Side-chain swaps in a minibinder against a Chloroflexota sulfurtransferase

The target is a sulfurtransferase from Chloroflexota, possibly one domain of the full protein.

Target sequence: MKLTTLGESKTISRIELRQKLDRGDEFKLVLVLDEDAFRLKRIPGSIHIPIPFDPWTDLNELEIDDDIVVYCSGGSCFASKWADMALRASGYKNVRRYAGGIVDWEDAGYSLEREVELQTASAG

Starting binder sequence: NFYFLSPAERRKFMARMGKNLVKAQIKRGKDIDEEEFVREIFEELQDDLEKFGADEDFTFEEFLYLYEQAN

Here is the predicted structure of the unmutated complex.
């Protein structure tokens, strides 16, 4: 098969991702975990596209030329590897994976966004 | 986590992933050898499973069978 079928997987470091956020770069930061995980905590500015996604219907927030970073919970998390392969197979040109994920981000002491409950836990 | 799914659940997820990747190629208008592309998908996924020491006895023939049933 030709080298261009899936192409090479590329990663982005925590430091480079932090620099992109600090500079205000225009890019798509995609958490690929389920909705409960997304609501619990996410890197600021994240959008949510859970796996498995249908490339025909589920990628409306992304444009082919977007600078895209996908991530999940961390090192052993397969979700971001699948998302990377699926996006590359779909023709997205600028995809990188933040392999360290939420765990690495949190261990570094960086802030996370999360859903804030407005009442006590018993309101749920 | 994918790596902690049962072998049966993992294999089914891999087959669905293969269908989604083929769908993505078709959406791009690519003229692909479907079985050869499915083999590439399997080989990349199997490399990851091998690194984790999981499901090393899963064969392409078994994967292709599950892939075809996901139609």
């Amino acid at each position: 098969m030709k080298l261009t079928t899936l192409g090479e997987s590329k990663t982005i470091s925590r430091i480079e991702l932090r620099q992109k956020l600090d500079r205000g770069d225009e890019f798509k930061l995609v958490l690929v975990l389920d909705e409960d995980a997304f609501r619990l905590k996410r890197i600021p500015g994240s959008i949510h596209i859970p796996i498995p996604f249908d490339p025909w219907t589920d990628l409306n927030e992304l444009e082919i030329d977007d600078d895209i970073v996908v991530y999940c919970s961390g090192g052993s998390c397969f979700a971001s590897k699948w998302a990377d392969m699926a996006l590359r197979a779909s023709g997205y040109k600028n995809v990188r994976r933040y392999a360290g994920g939420i765990v690495d981000w949190e261990d570094a002491g960086y802030s996370l966004e999360r859903e804030v409950e407005l009442q006590t836990a018993s309101a749920g | 986590n994918f790596y902690f799914l049962s072998p049966a659940e993992r294999r089914k997820f891999m087959a669905r992933m293969g269908k989604n990747l083929v769908k993505a190629q078709i959406k791009r208008g690519k003229d692909i050898d479907e079985e050869e592309f499915v083999r590439e998908i399997f080989e990349e996924l199997q490399d990851d499973l091998e690194k984790f020491g999981a499901d090393e006895d899963f064969t392409f023939e078994e994967f292709l069978y599950l892939y075809e049933q996901a139609n």

All structures and binding outcomes here are computed, and no affinity measurement backs them.

Mutant 1 carries E36L in the binder's second helix, where Glu36 has no lasting contact with the target. Predicted affinity is about level with that of the parent sequence, the best design so far, so the swap is not kept. Leu36 also stays off the target, which probably explains why exchanging a charge for a hydrocarbon matters little.

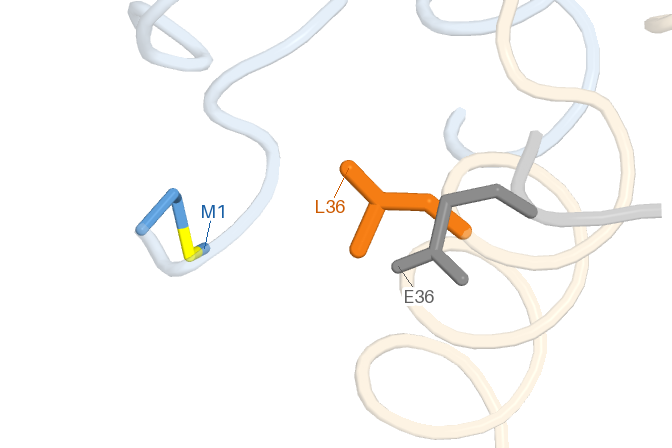
E36L is shown near target Met1, with the old side chain in gray, the new one in orange and target residues in blue. Dashes in these pictures mark polar contacts in a single prediction; a bond that most other predictions lack is treated as absent in the text.

Mutant 2 combines N1I at the binder's amino terminus with R16F in its first helix. Neither original residue holds a contact with the target. The pair is predicted to diminish binding and is dropped. The mutant cannot be placed reliably on the target, so contacts offer no explanation, and either hydrophobic replacement could be responsible.

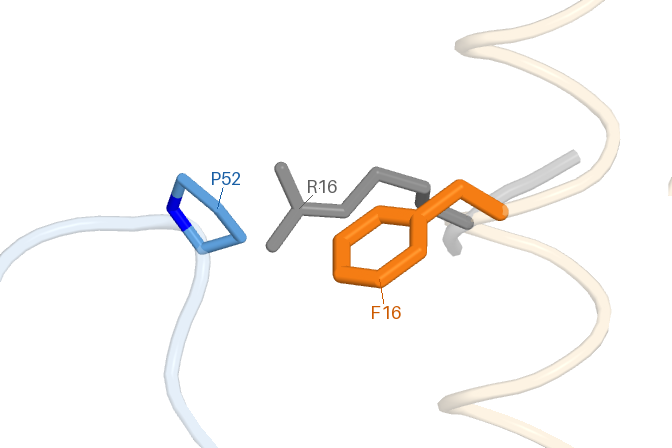
R16F is shown with target Pro52.

Mutant 3 pairs F2M with D48Y. Binder Phe2, in the opening loop, rests against target Phe78, while Asp48 in the second helix forms a salt bridge with target Lys81. The calculation is essentially indifferent, and the parent sequence stands. Met2 still meets Phe78, and Tyr48 hydrogen-bonds to the backbone of target Cys77 and lies against Phe78, Lys81 and Arg97. The binder repositions, losing the salt bridge from its Lys23 to target Asp54 as well. The new contacts may simply offset the lost ones.

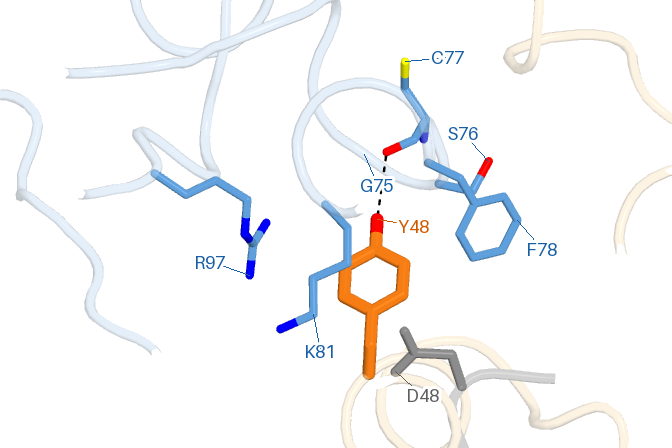
D48Y is shown among target Gly75, Ser76, Cys77, Phe78, Lys81 and Arg97.

Mutant 4 introduces F13M and E36M. In the binder's first helix, Phe13 touches target Ile51 and Phe78, whereas Glu36 is clear of the interface. Predicted binding hardly moves, and neither swap is retained. Neither methionine makes a persistent contact, suggesting that the Phe13 ring contributes little at this stage.

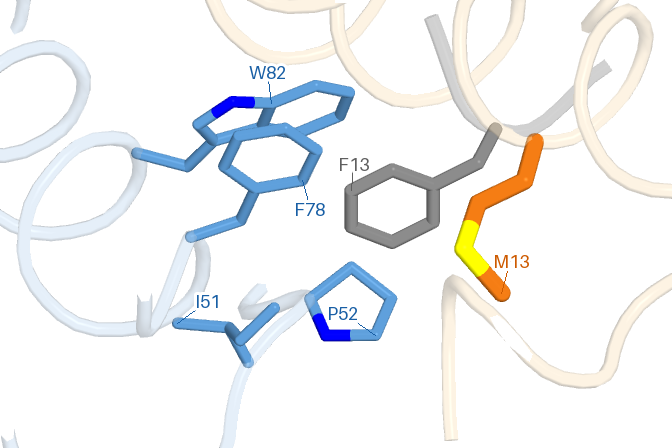
F13M is shown with target Ile51, Pro52, Phe78 and Trp82.

Mutant 5 makes the swap N20V in the first helix, where binder Asn20 hydrogen-bonds to the backbone of target Phe53. This change is predicted to boost binding, and the mutant becomes the parent sequence. Val20 gives up the hydrogen bond and nestles against target Pro52, Phe53 and Pro55. Binder Arg16 now reaches Pro52, and binder Phe37 moves from target Thr5 and Leu6 to Met1 and Leu3. This proline-rich loop is largely nonpolar, so a compact hydrophobic side chain probably suits it better than an amide that must shed water to bind.

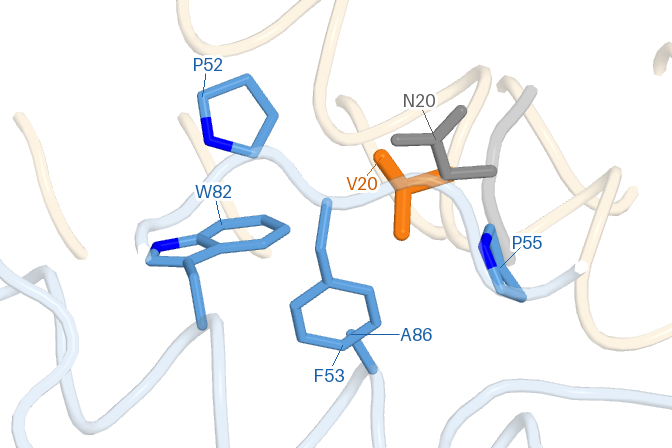
N20V is shown with target Pro52, Phe53, Pro55, Trp82 and Ala86.

Mutant 6 carries K30F in the loop between the binder's first two helices, where Lys30 lies along target Met1. Predicted affinity falls, and the lysine stays. Phe30 finds no stable partner, and the binder settles differently, with its Phe13 and Arg16 leaving target Pro52 and its Met17 leaving Ile51. The rigid ring seems unable to replace the flexible lysine chain without disturbing the first helix's fit.

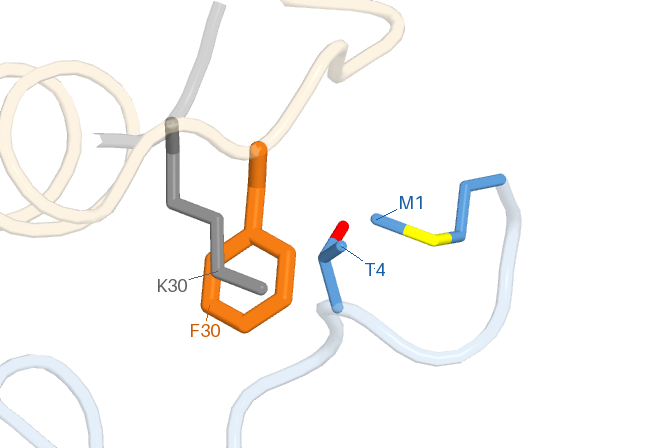
K30F is shown with target Met1 and Thr4.

Mutant 7 joins M17F and I41R. From the binder's first helix, Met17 contacts target Ile51, Pro52 and Trp82, and from the second, Ile41 contacts target Leu3 and Trp82. The combination is expected to hurt and is set aside. Phe17 keeps Ile51 and Trp82 but trades Pro52 for Ala86. Arg41 leaves its nonpolar partners to hydrogen-bond with target Thr5, and binder Phe37 loses Leu3. Weaker cover over Leu3 is a plausible cause, although the two swaps are not separated.

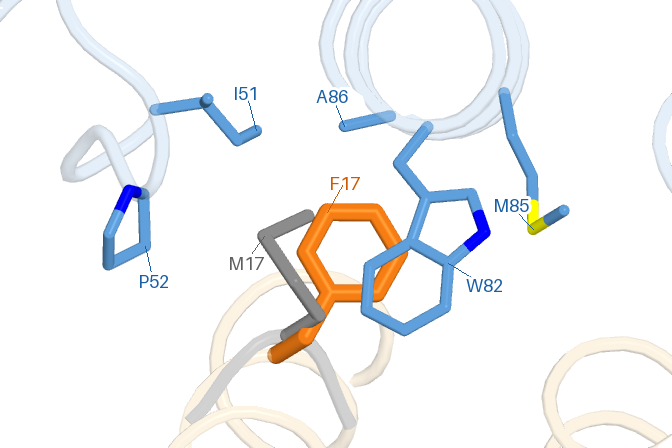
M17F is shown with target Ile51, Pro52, Trp82, Met85 and Ala86.

Mutant 8 has L45M in the second helix, where binder Leu45 only grazes target Trp82. The swap is favored by the calculation and enters the parent sequence alongside N20V. Met45 makes fuller contact with Trp82, although binder Phe37 lets go of target Met1. The longer, unbranched side chain probably reaches the indole ring more easily, and its polarizable sulfur is a good partner for an aromatic surface.

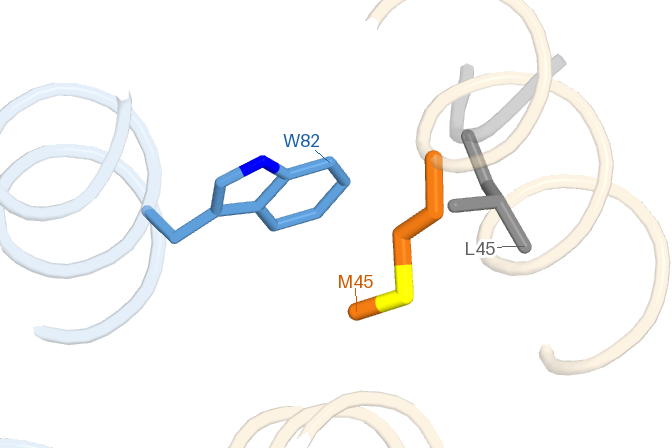
L45M is shown with target Trp82.

Mutant 9 combines R16Q and D31G. Binder Arg16 leans on target Pro52, and Asp31, in the connecting loop, has only slight contact with target Met1. The calculation finds little difference, so the parent sequence is unchanged. Gln16 preserves the Pro52 contact, and Gly31 remains at the fringe of Met1. Neither charge appears essential, and the contact with proline probably needs only the side chain's carbon stem.

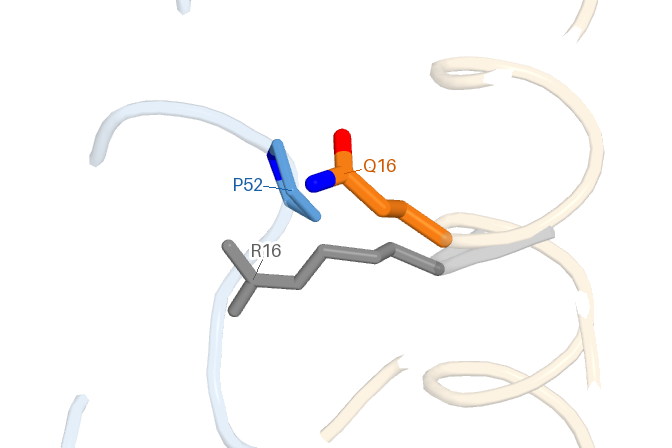
R16Q is shown with target Pro52.

Mutant 10 brings together I32W and D48T. The binder's loop residue Ile32 sits against target Met1. Binder Asp48 now touches target Phe78, forms its salt bridge with Lys81 and hydrogen-bonds to Trp82. Predicted affinity falls sharply, and both swaps are discarded. No dependable bound arrangement emerges from which to read new contacts. Threonine cannot form the salt bridge, and tryptophan may crowd the loop, but their shares of the loss are unknown.

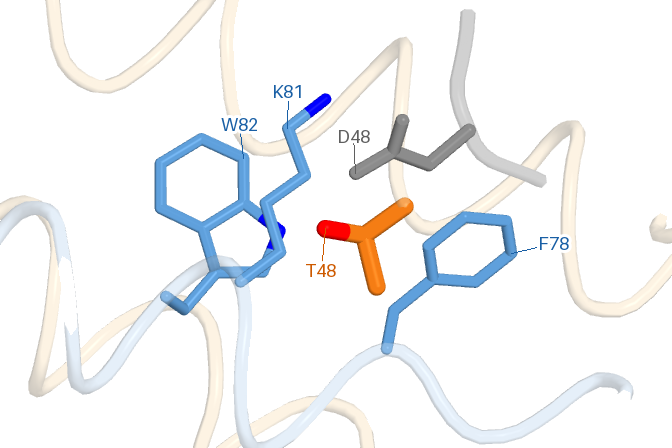
D48T is shown with target Phe78, Lys81 and Trp82, with the mutant overlaid on the parent's pose.

Mutant 11 contains Q25P and F52L. Binder Gln25, in the first helix, hydrogen-bonds to the backbone of target Ala89, and Phe52, in the loop after the second helix, rests on target Ser76 and Phe78. The pair is strongly disfavored by the calculation and is not carried forward. The modelled placement is too uncertain to assign contacts. Proline lacks the backbone amide hydrogen that a helix needs, and leucine removes an aromatic partner for Phe78, so either could contribute.

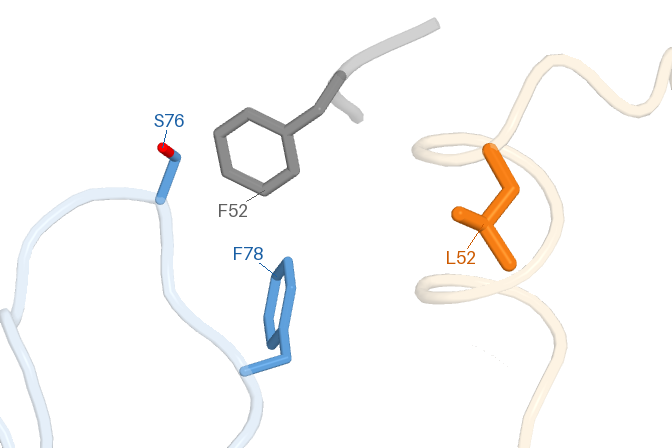
F52L is shown with target Ser76 and Phe78, with the mutant superposed on the parent's pose.

Mutant 12 pairs Y3E with L21F. In the binder's opening loop, Tyr3 hydrogen-bonds to the backbone of target Ser76 and contacts Ser76, Cys77 and Phe78. Leu21, in the first helix, meets target Trp82, Met85 and Ala86. Together the swaps are expected to help, and both join the parent sequence. Glu3 merely brushes target Ser73 and Cys77, while Phe21 covers Met85 and Ala86. Binder Asn1 gains contact with target Leu33 and a hydrogen bond to the Asp34 backbone, and binder Phe2 reaches Trp82 as Ile41 and Glu44 withdraw from it. The benefit could come from the rearranged terminus, the broader ring on the target helix, or both.

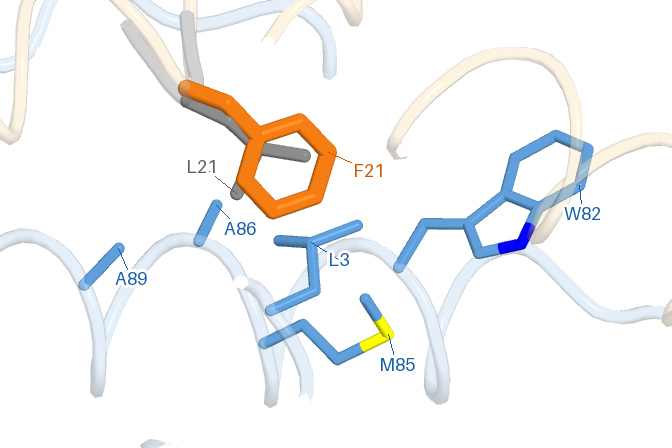
L21F is shown with target Leu3, Trp82, Met85, Ala86 and Ala89.

Mutant 13 carries I41D alone, replacing a second-helix isoleucine that contacts target Leu3. The swap is predicted to diminish binding greatly and is rejected. Asp41 still lies against Leu3, but binder Phe37 loses that residue and binder Ile32 loses target Met1. The hydrogen bond from binder Asn1 to target Asp34 also disappears. A carboxylate is probably costly to bury beside leucine, which fits the earlier loss when arginine occupied this position.

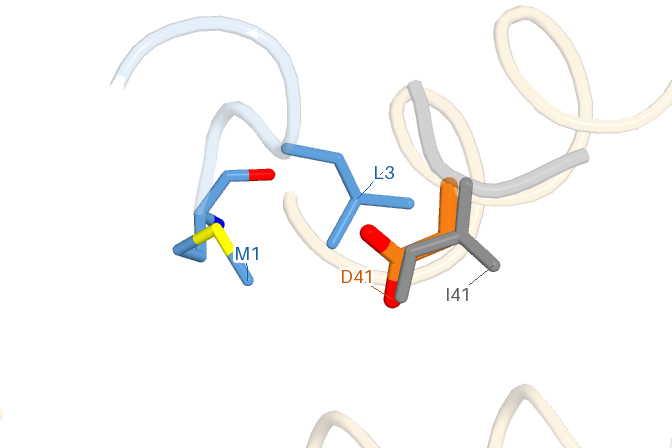
I41D is shown with target Met1 and Leu3.

Mutant 14 combines E40V and D48Y in the second helix. Binder Glu40 lies against target Lys2, and Asp48 holds its salt bridge to target Lys81 and hydrogen bond to Trp82. Predicted affinity falls steeply, leaving the parent sequence in place. Val40 makes no lasting contact, and Tyr48 touches target Phe78 and Trp82 without either polar bond. Binder Asn1 also detaches from target Leu33 and Asp34. Because D48Y was tolerated in mutant 3, the loss may reflect E40V, the changed surroundings of position 48, or both.

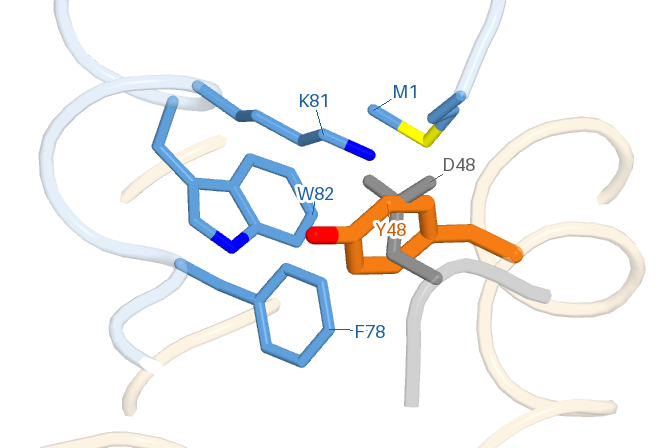
D48Y is shown with target Met1, Phe78, Lys81 and Trp82.

Mutant 15 introduces Q25A and R28N toward the end of the first helix. Binder Gln25 by now only skims target Met1 and Ala89, while Arg28 lies across target Ser90 and Gly91. Predicted affinity rises, and this mutant becomes the parent sequence. Ala25 remains marginal, but Asn28 hydrogen-bonds to the Ala89 backbone and keeps contact with Ser90. Binder Phe21 gains target Trp82, and binder Asp31 forms a main-chain hydrogen bond with target Met1. Shorter side chains may let this end of the helix sit closer, though neither swap can be credited alone.

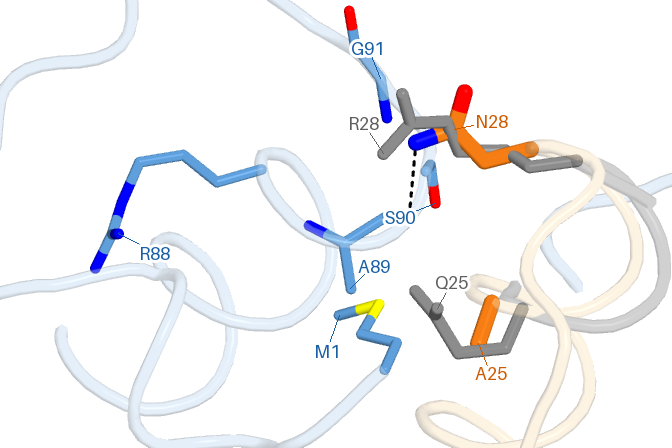
R28N and Q25A are shown with target Met1, Arg88, Ala89, Ser90 and Gly91.

Mutant 16 makes the swap I41V, shortening the binder side chain that touches target Leu3. Predicted binding is practically unchanged, and isoleucine is retained. Val41 maintains the Leu3 contact. Taken with the aspartate and arginine mutants, this suggests that nonpolar character matters more here than exact size.

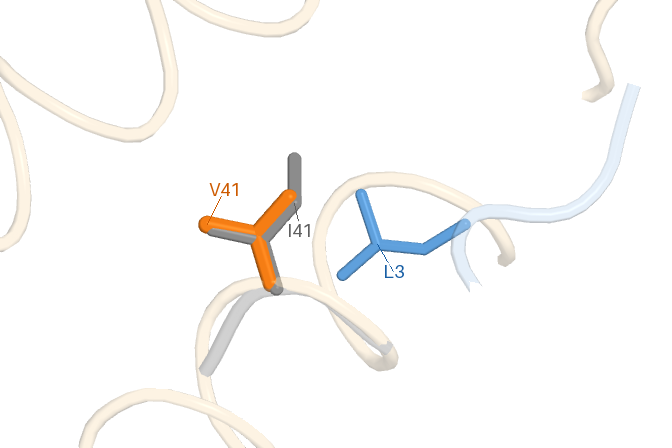
I41V is shown with target Leu3.

The best design overall is mutant 15, which carries Y3E, N20V, L21F, Q25A, R28N and L45M. The calculation favors it by a wide margin over the starting binder and models its interface with confidence.

Final binder sequence: NFEFLSPAERRKFMARMGKVFVKAAIKNGKDIDEEEFVREIFEEMQDDLEKFGADEDFTFEEFLYLYEQAN

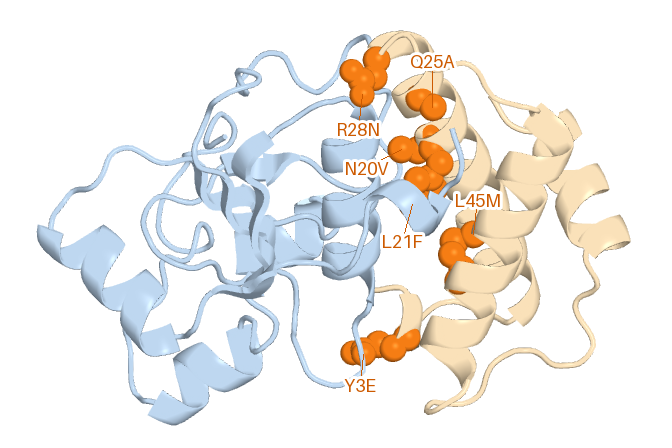
The whole final complex is shown with the target in pale blue, the binder in pale orange and side chains that differ from the start as orange spheres.

Against this target, the predictions favor nonpolar cover over the Ile51–Pro55 loop, the helix face bearing Trp82, Met85 and Ala86, and Leu3. The clearest evidence supports a compact hydrophobic residue at binder position 20, methionine at 45 to reach Trp82, and isoleucine or valine at 41 beside Leu3. Binder Met17 and Phe21 complete the patch around Trp82, and Phe52 covers target Phe78, though none was changed alone.

Polar contacts border this patch in the best model. Binder Asp48 and Glu44 pair with target Lys81, Lys23 pairs with target Asp54, and Asn28 bonds to the target backbone at Ala89. Glu3 and Ala25 are favored only as parts of double swaps, while binder positions 13, 31 and 36 appear tolerant of the changes tried. The predictions argue against a charge at binder position 41 and phenylalanine at 30. With less certainty, they also discourage proline at 25, tryptophan at 32, and removing the acidic side chains at 40 and 48.